# Fitting a minibinder to a Pseudomonas DUF3630 protein

How can one small protein complement a surface that mixes negative charge, oily side chains and exposed backbone? That is the problem posed by this site on a DUF3630 domain-containing protein from Pseudomonas, where acidic residues share strands and loops with methionine, phenylalanine and proline.

Target sequence: MKNKIPPSELSIEKMHSGRSCLNLTSSVDWECFPDYADFILELLGGSIISKSDGADVRIWEVLIDNEYFFLAFDDFPVMITLESKSPQGDDYLPAFKALLVEKS

The binder is a helical protein of 68 residues, starting from: QSKAERLAIRLERLRGKADRNGVDPAKADAIMRELRAEVADYLENGEGIALHSFLRYLKFRVVAVINQ

This is the structural model for those sequences.
Amino acid sequence: MKNKIPPSELSIEKMHSGRSCLNLTSSVDWECFPDYADFILELLGGSIISKSDGADVRIWEVLIDNEYFFLAFDDFPVMITLESKSPQGDDYLPAFKALLVEKS
Amino acid sequence: QSKAERLAIRLERLRGKADRNGVDPAKADAIMRELRAEVADYLENGEGIALHSFLRYLKFRVVAVINQ
């Protein structure tokens, strides 16, 4: 069964770091995060560069359109986000959101 | 639950984490005082800052004290 991304869950917010993030879903748990990440990256045309898993967070570096992002899982509250690492990355997030809305 | 209540629960859980990992009570009291002040500031001035990002920041602050 394909994962669907309800458009109402997609939102762009500012992070504590000052960079922007695209909130993706609160409905995918720790064990399902890898499959969800593959699904999102397939839709966005990205690839995984590295994986860092902690006790209650997963932060995977990804490359999309020649820009680096973090695809992150937080467990309290559960949230999966695509996080920008640069001002250029901030500018990509609206287009990524639009693409995900189109493919939902 | 309000954002303030969710943050209070997180702070309580973070205090528990410090205690379980053997952080000196005086050091735990000190970091919790700092984090309560930062939570108060976030509630006042953190409009537009993602809650999950702020929560992750608070956790890393406590983890740093545990690893000292």

All structures and binding effects here are predicted by computation; none is measured in a laboratory. Each variant is compared with its parent, the best design so far, and every replacement is in the binder.

## Helix 3 and its neighbors

Q: What happens with I to W at position 9, S to F at position 53 and L to I at position 55? Binder I9, in helix 1, grazes target F76. In helix 3, S53 touches target M15 and hydrogen-bonds to the H16 backbone, while L55 brushes target F76 and P77.

A: Predicted affinity falls sharply, and no reliable bound structure emerges. This variant alone cannot separate the three replacements.

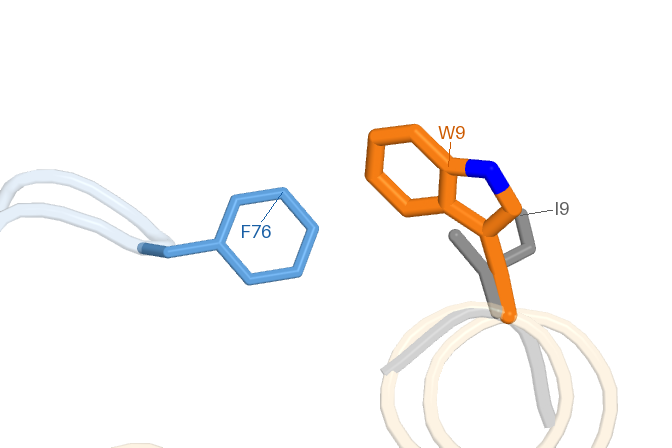
I to W at position 9 near target F76, overlaid on the parent's pose, with the old side chain gray, the new one orange and the target blue. Here and below, any dashes link polar atoms that lie close in one sampled model; a bond that most other predictions lack is treated as absent in the text.

Q: What does I to L at position 49 do? This loop isoleucine rests against target H16.

A: The modelled interaction gets weaker, and the binder's placement becomes uncertain. Leucine is the same size but branches farther from the backbone, so shape probably matters here.

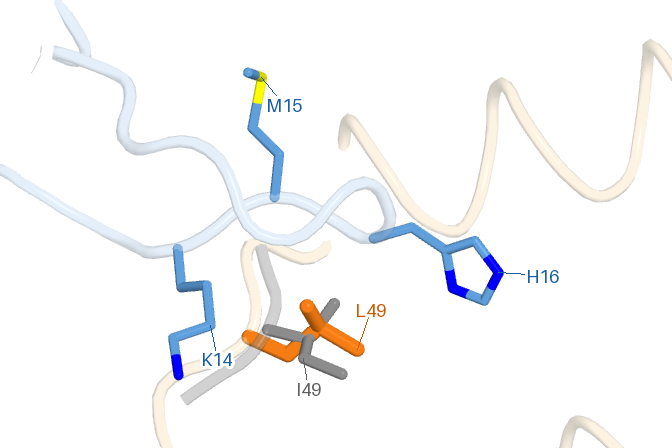
I to L at position 49, with target K14, M15 and H16.

Q: How about H to F at position 52? In helix 3, this histidine hydrogen-bonds to target N23 and lies against M79 and T81.

A: The predicted effect is negative, with no dependable pose. Phenylalanine keeps a flat ring but lacks nitrogen, so losing the hydrogen bond is a plausible cause.

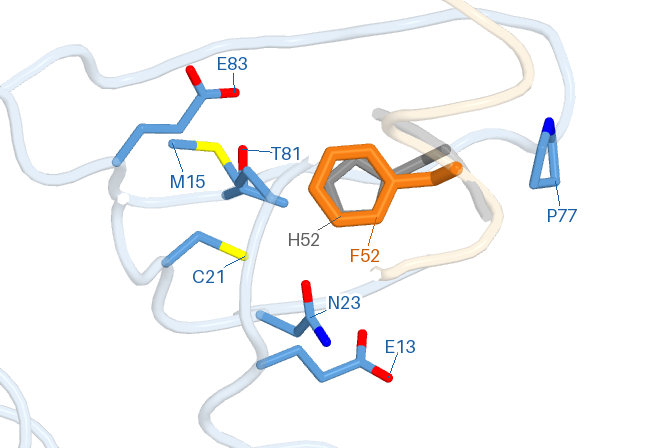
H to F at position 52, with target residues including N23 and T81.

Q: What follows from S to W at position 53, where serine meets target M15 and the H16 backbone?

A: Predicted affinity falls steeply, and the complex cannot be modelled with confidence. Tryptophan removes the hydroxyl and probably crowds a spot close to the target's backbone.

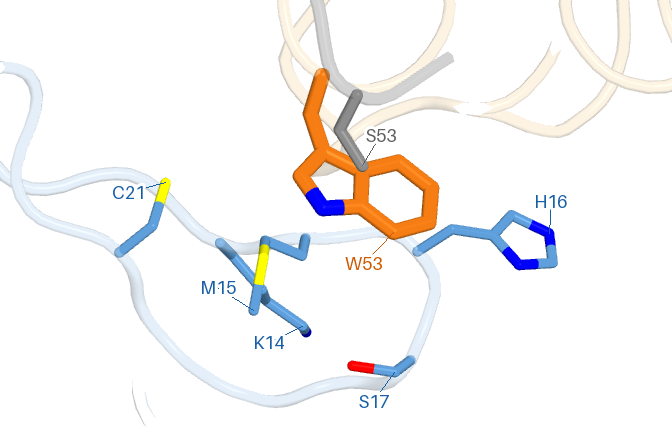
S to W at position 53, near target M15, H16 and C21.

Q: And S to F at position 53 on its own, at that same contact with target M15 and H16?

A: The modelled interaction gets much weaker, leaving no trustworthy pose. Added bulk and a missing hydroxyl are again likely causes. This replacement is enough for a large loss without its earlier companions at positions 9 and 55.

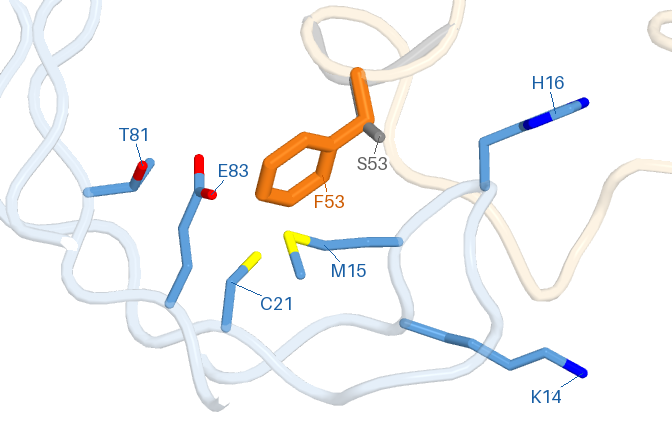
S to F at position 53, overlaid on the parent's pose near target M15 and H16.

Q: What comes of L to E at position 51, a helix 3 residue with no persistent target contact?

A: Predicted affinity rises, and this variant becomes the parent. E51 makes no persistent contact either, but the interface shifts. Binder K17 replaces binder K59 in a salt bridge with target D56, binder I49 adds contacts with target K14 and M15, and binder F54 eases off target H16. Glutamate may suit a water-facing position better, though the contacts give no direct explanation.

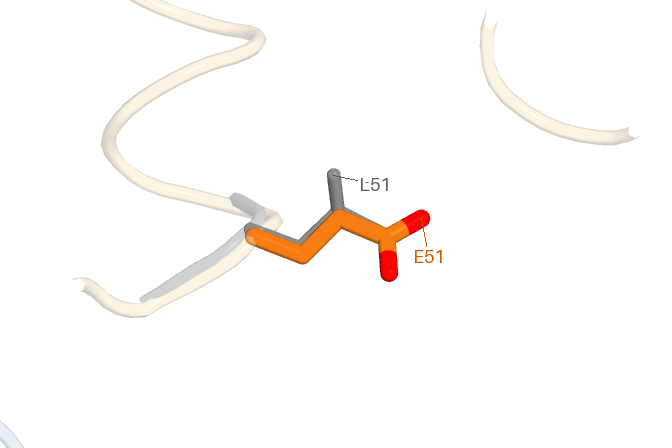
L to E at position 51, with no target residue close enough to draw.

Q: What about K to R at position 17, A to G at position 50 and S to T at position 53 together? K17, in helix 1, pairs with target D56. Loop residue A50 touches target E13 and forms a backbone-to-backbone hydrogen bond with K14. Binder S53 meets target M15 and H16.

A: The predicted effect is strongly negative, and the pose is unresolved. Glycine may loosen the loop and threonine may crowd the target, but no single replacement is isolated.

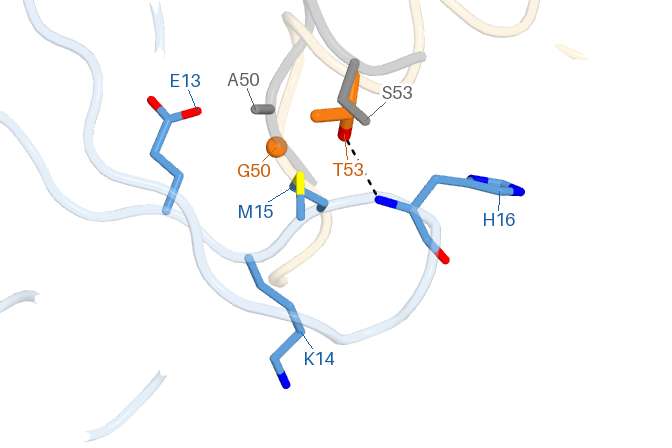
S to T at position 53 and A to G at position 50, with target E13 through H16.

## The acidic patch and the contacts around it

Q: What does R to K at position 56 change? This helix 3 arginine forms salt bridges with target D74 and E83.

A: Predicted affinity falls a long way, with no credible bound arrangement. Lysine keeps the charge, which suggests that arginine's reach and broad hydrogen-bonding tip are needed to engage both acids.

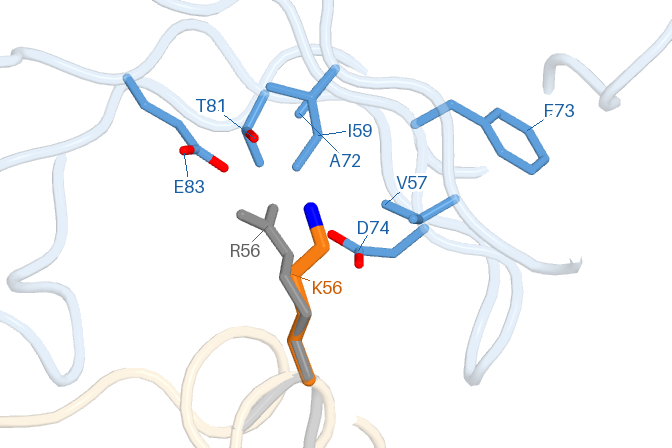
R to K at position 56, overlaid on the parent's pose near target D74 and E83.

Q: How does L to R at position 55 fare? The leucine only brushes target F76 and P77.

A: The modelled interaction gets weaker. R55 presses against both residues and hydrogen-bonds to the F76 backbone, but binder R10 loses its contact with F76. Binder K59 also leaves target D75 for D56, which binder K17 releases. The new contacts seem not to repay that rearrangement.

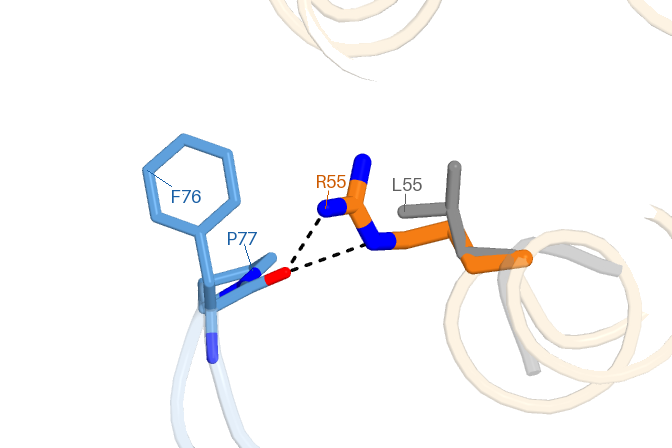
L to R at position 55, with target F76 and P77.

Q: What happens with I to W at position 49, where isoleucine now lies along target K14, M15 and H16?

A: There is a large fall in predicted affinity, and the binder has no well-defined placement. The double ring is probably too bulky for this loop position.

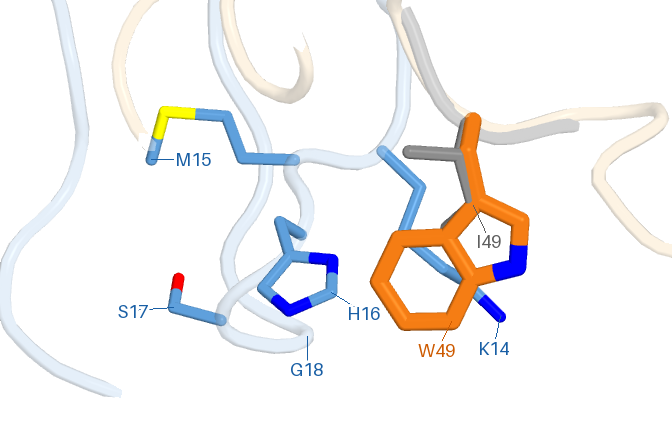
I to W at position 49, with target K14 through G18.

Q: What of R to E at position 36, I to V at position 49 and L to I at position 55? R36, in helix 2, has no lasting target contact. I49 rests on target K14 through H16, and L55 grazes target F76 and P77.

A: Predicted affinity is about unchanged, so the parent stays. E36 remains out of steady contact, while V49 and I55 touch the same partners lightly. Binder K59 again leaves target D75 and takes over D56 from binder K17. Valine may be tolerated because, like isoleucine, it is hydrophobic and branches next to the backbone, though opposing effects could be cancelling.

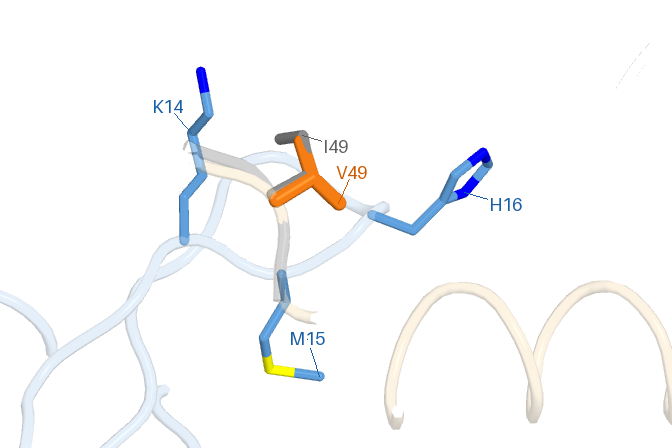
I to V at position 49, with target K14, M15 and H16.

Q: What results from I to T at position 49, L to R at position 55 and K to R at position 59? I49 lines target K14 through H16, and L55 skims target F76 and P77. K59, in helix 3, pairs with target D75, touches D56 and hydrogen-bonds to its backbone.

A: The modelled interaction gets far weaker. T49 keeps only target H16, R55 engages target F76 and P77, and R59 pairs with target D56. In helix 1, R6 and I9 gain target P77 and F76 respectively, R10 and R13 leave F76, and R10 replaces binder K17 at target D56. R55 is unfavorable alone and a polar residue at 49 may add to the cost, but their shares are unknown.

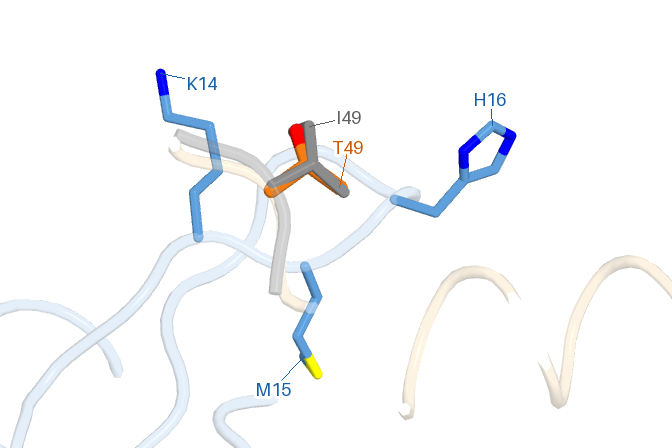
I to T at position 49, with target K14, M15 and H16.

Q: What does S to T at position 53 do by itself? Serine still touches target M15 and bonds to the H16 backbone.

A: The predicted effect is large and negative, with no reliable complex. Threonine keeps the hydroxyl and adds only a methyl group. Taken with phenylalanine and tryptophan, this suggests there is little room for anything beyond serine.

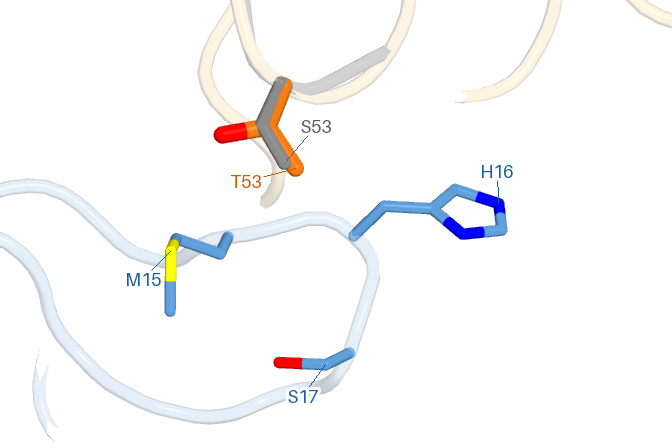
S to T at position 53, overlaid on the parent's pose with target M15, H16 and S17.

## Where helices 1 and 3 meet the target

Q: How do R to L at position 6, R to A at position 10 and Y to H at position 57 fare together? In helix 1, R6 has no stable contact and R10 leans on target F76. In helix 3, Y57 rests on target H16.

A: The modelled interaction gets stronger, and all three carry forward. L6 covers target F76 and P77, binder A10 and I9 both meet F76, and H57 retains target H16. Nonpolar side chains plausibly suit those hydrophobic loop residues better than arginines, but the gain belongs to the set.

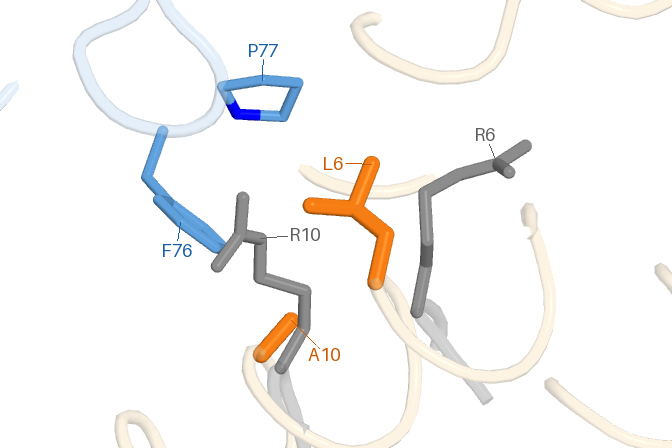
R to A at position 10 and R to L at position 6, with target F76 and P77.

Q: What about L to V at position 55, where leucine now sits against target P77?

A: The predicted effect is positive, making this the new parent. V55 keeps that contact, binder H52 gains target P77 and a hydrogen bond to D74, and binder R13 forms a salt bridge with target D75. A shorter side chain may let its neighbors settle closer.

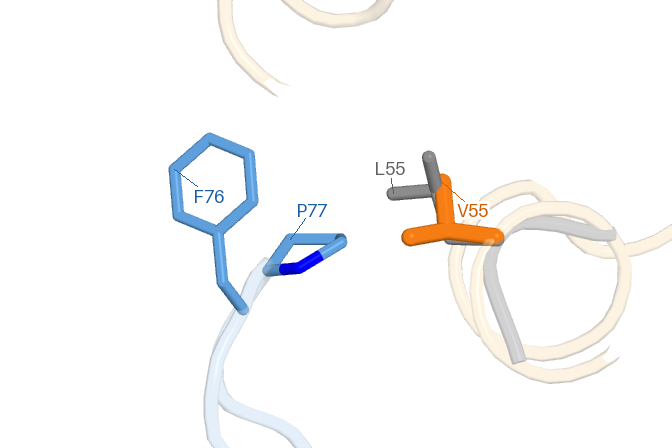
L to V at position 55, with target F76 and P77.

Q: What follows from F to W at position 54, a helix 3 residue that only grazes target H16?

A: Predicted affinity falls. W54 grazes H16 too, so the contacts do not explain the loss.

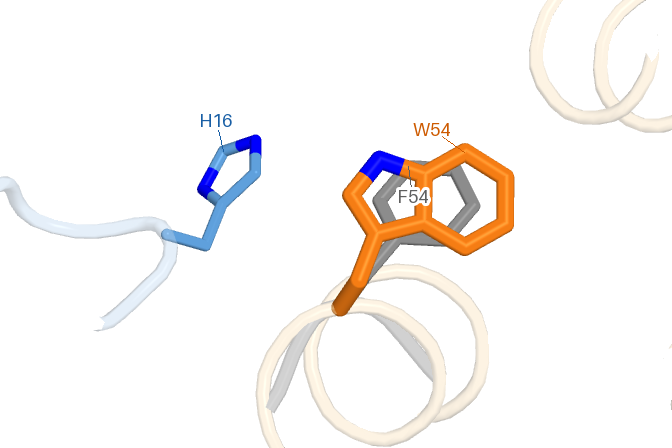
F to W at position 54, with target H16.

Q: What does R to Y at position 56 do? Arginine bridges target D74 and E83 while lying against V57 and I59.

A: Predicted affinity falls sharply, and no convincing pose remains. Tyrosine cannot form those salt bridges, and its rigid ring may fit poorly. As with lysine, the result suggests that arginine's combination of charge and shape matters.

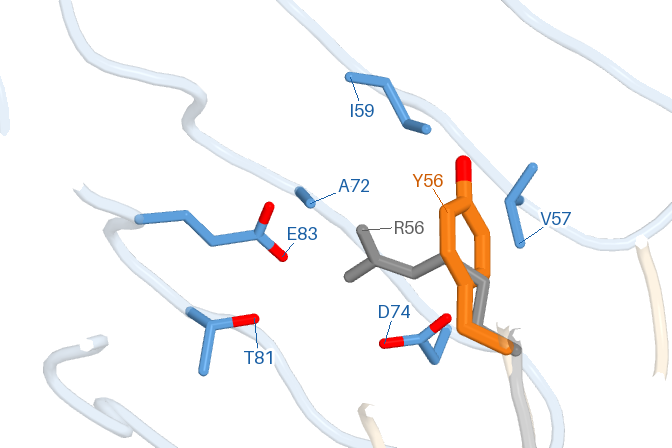
R to Y at position 56, overlaid on the parent's pose near target V57, I59, D74 and E83.

## The whole interface

The best design carries L6, A10, E51, V55 and H57. Its predicted affinity is far higher than the starting design's, and its interface is modelled with confidence.

Final sequence: QSKAELLAIALERLRGKADRNGVDPAKADAIMRELRAEVADYLENGEGIAEHSFVRHLKFRVVAVINQ

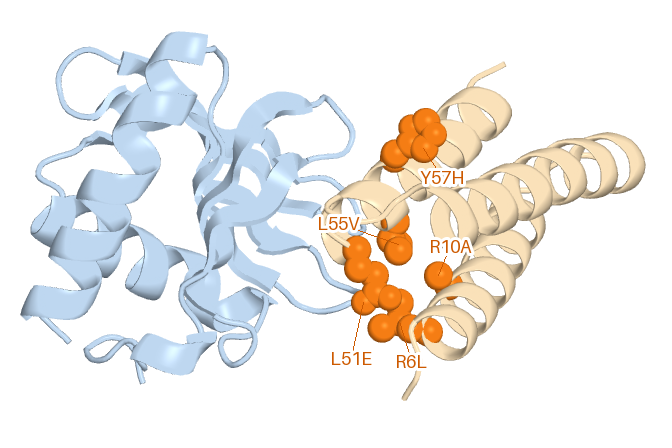
The final complex, with the target pale blue, the binder pale orange and side chains that differ from the start as orange spheres.

The predictions favor an interface centered on binder helix 3: a small serine at 53 beside the target's H16 backbone, arginine at 56 for target D74 and E83, and a hydrogen-bonding histidine at 52 for target N23 and D74. In the preceding loop, they favor isoleucine, or perhaps valine, at 49, next to the backbone bond between binder A50 and target K14.

Around target F76 and P77, they favor compact nonpolar side chains: valine at 55 and, as part of a set with H57, leucine at 6 and alanine at 10. Binder R13, K17 and K59 offer positive charge to target D75 and D56, while glutamate is preferred to leucine at 51 despite making no steady contact.

The modelled results argue against enlarging S53, replacing R56 even with lysine, and putting phenylalanine at 52, leucine or tryptophan at 49, tryptophan at 54 or arginine at 55.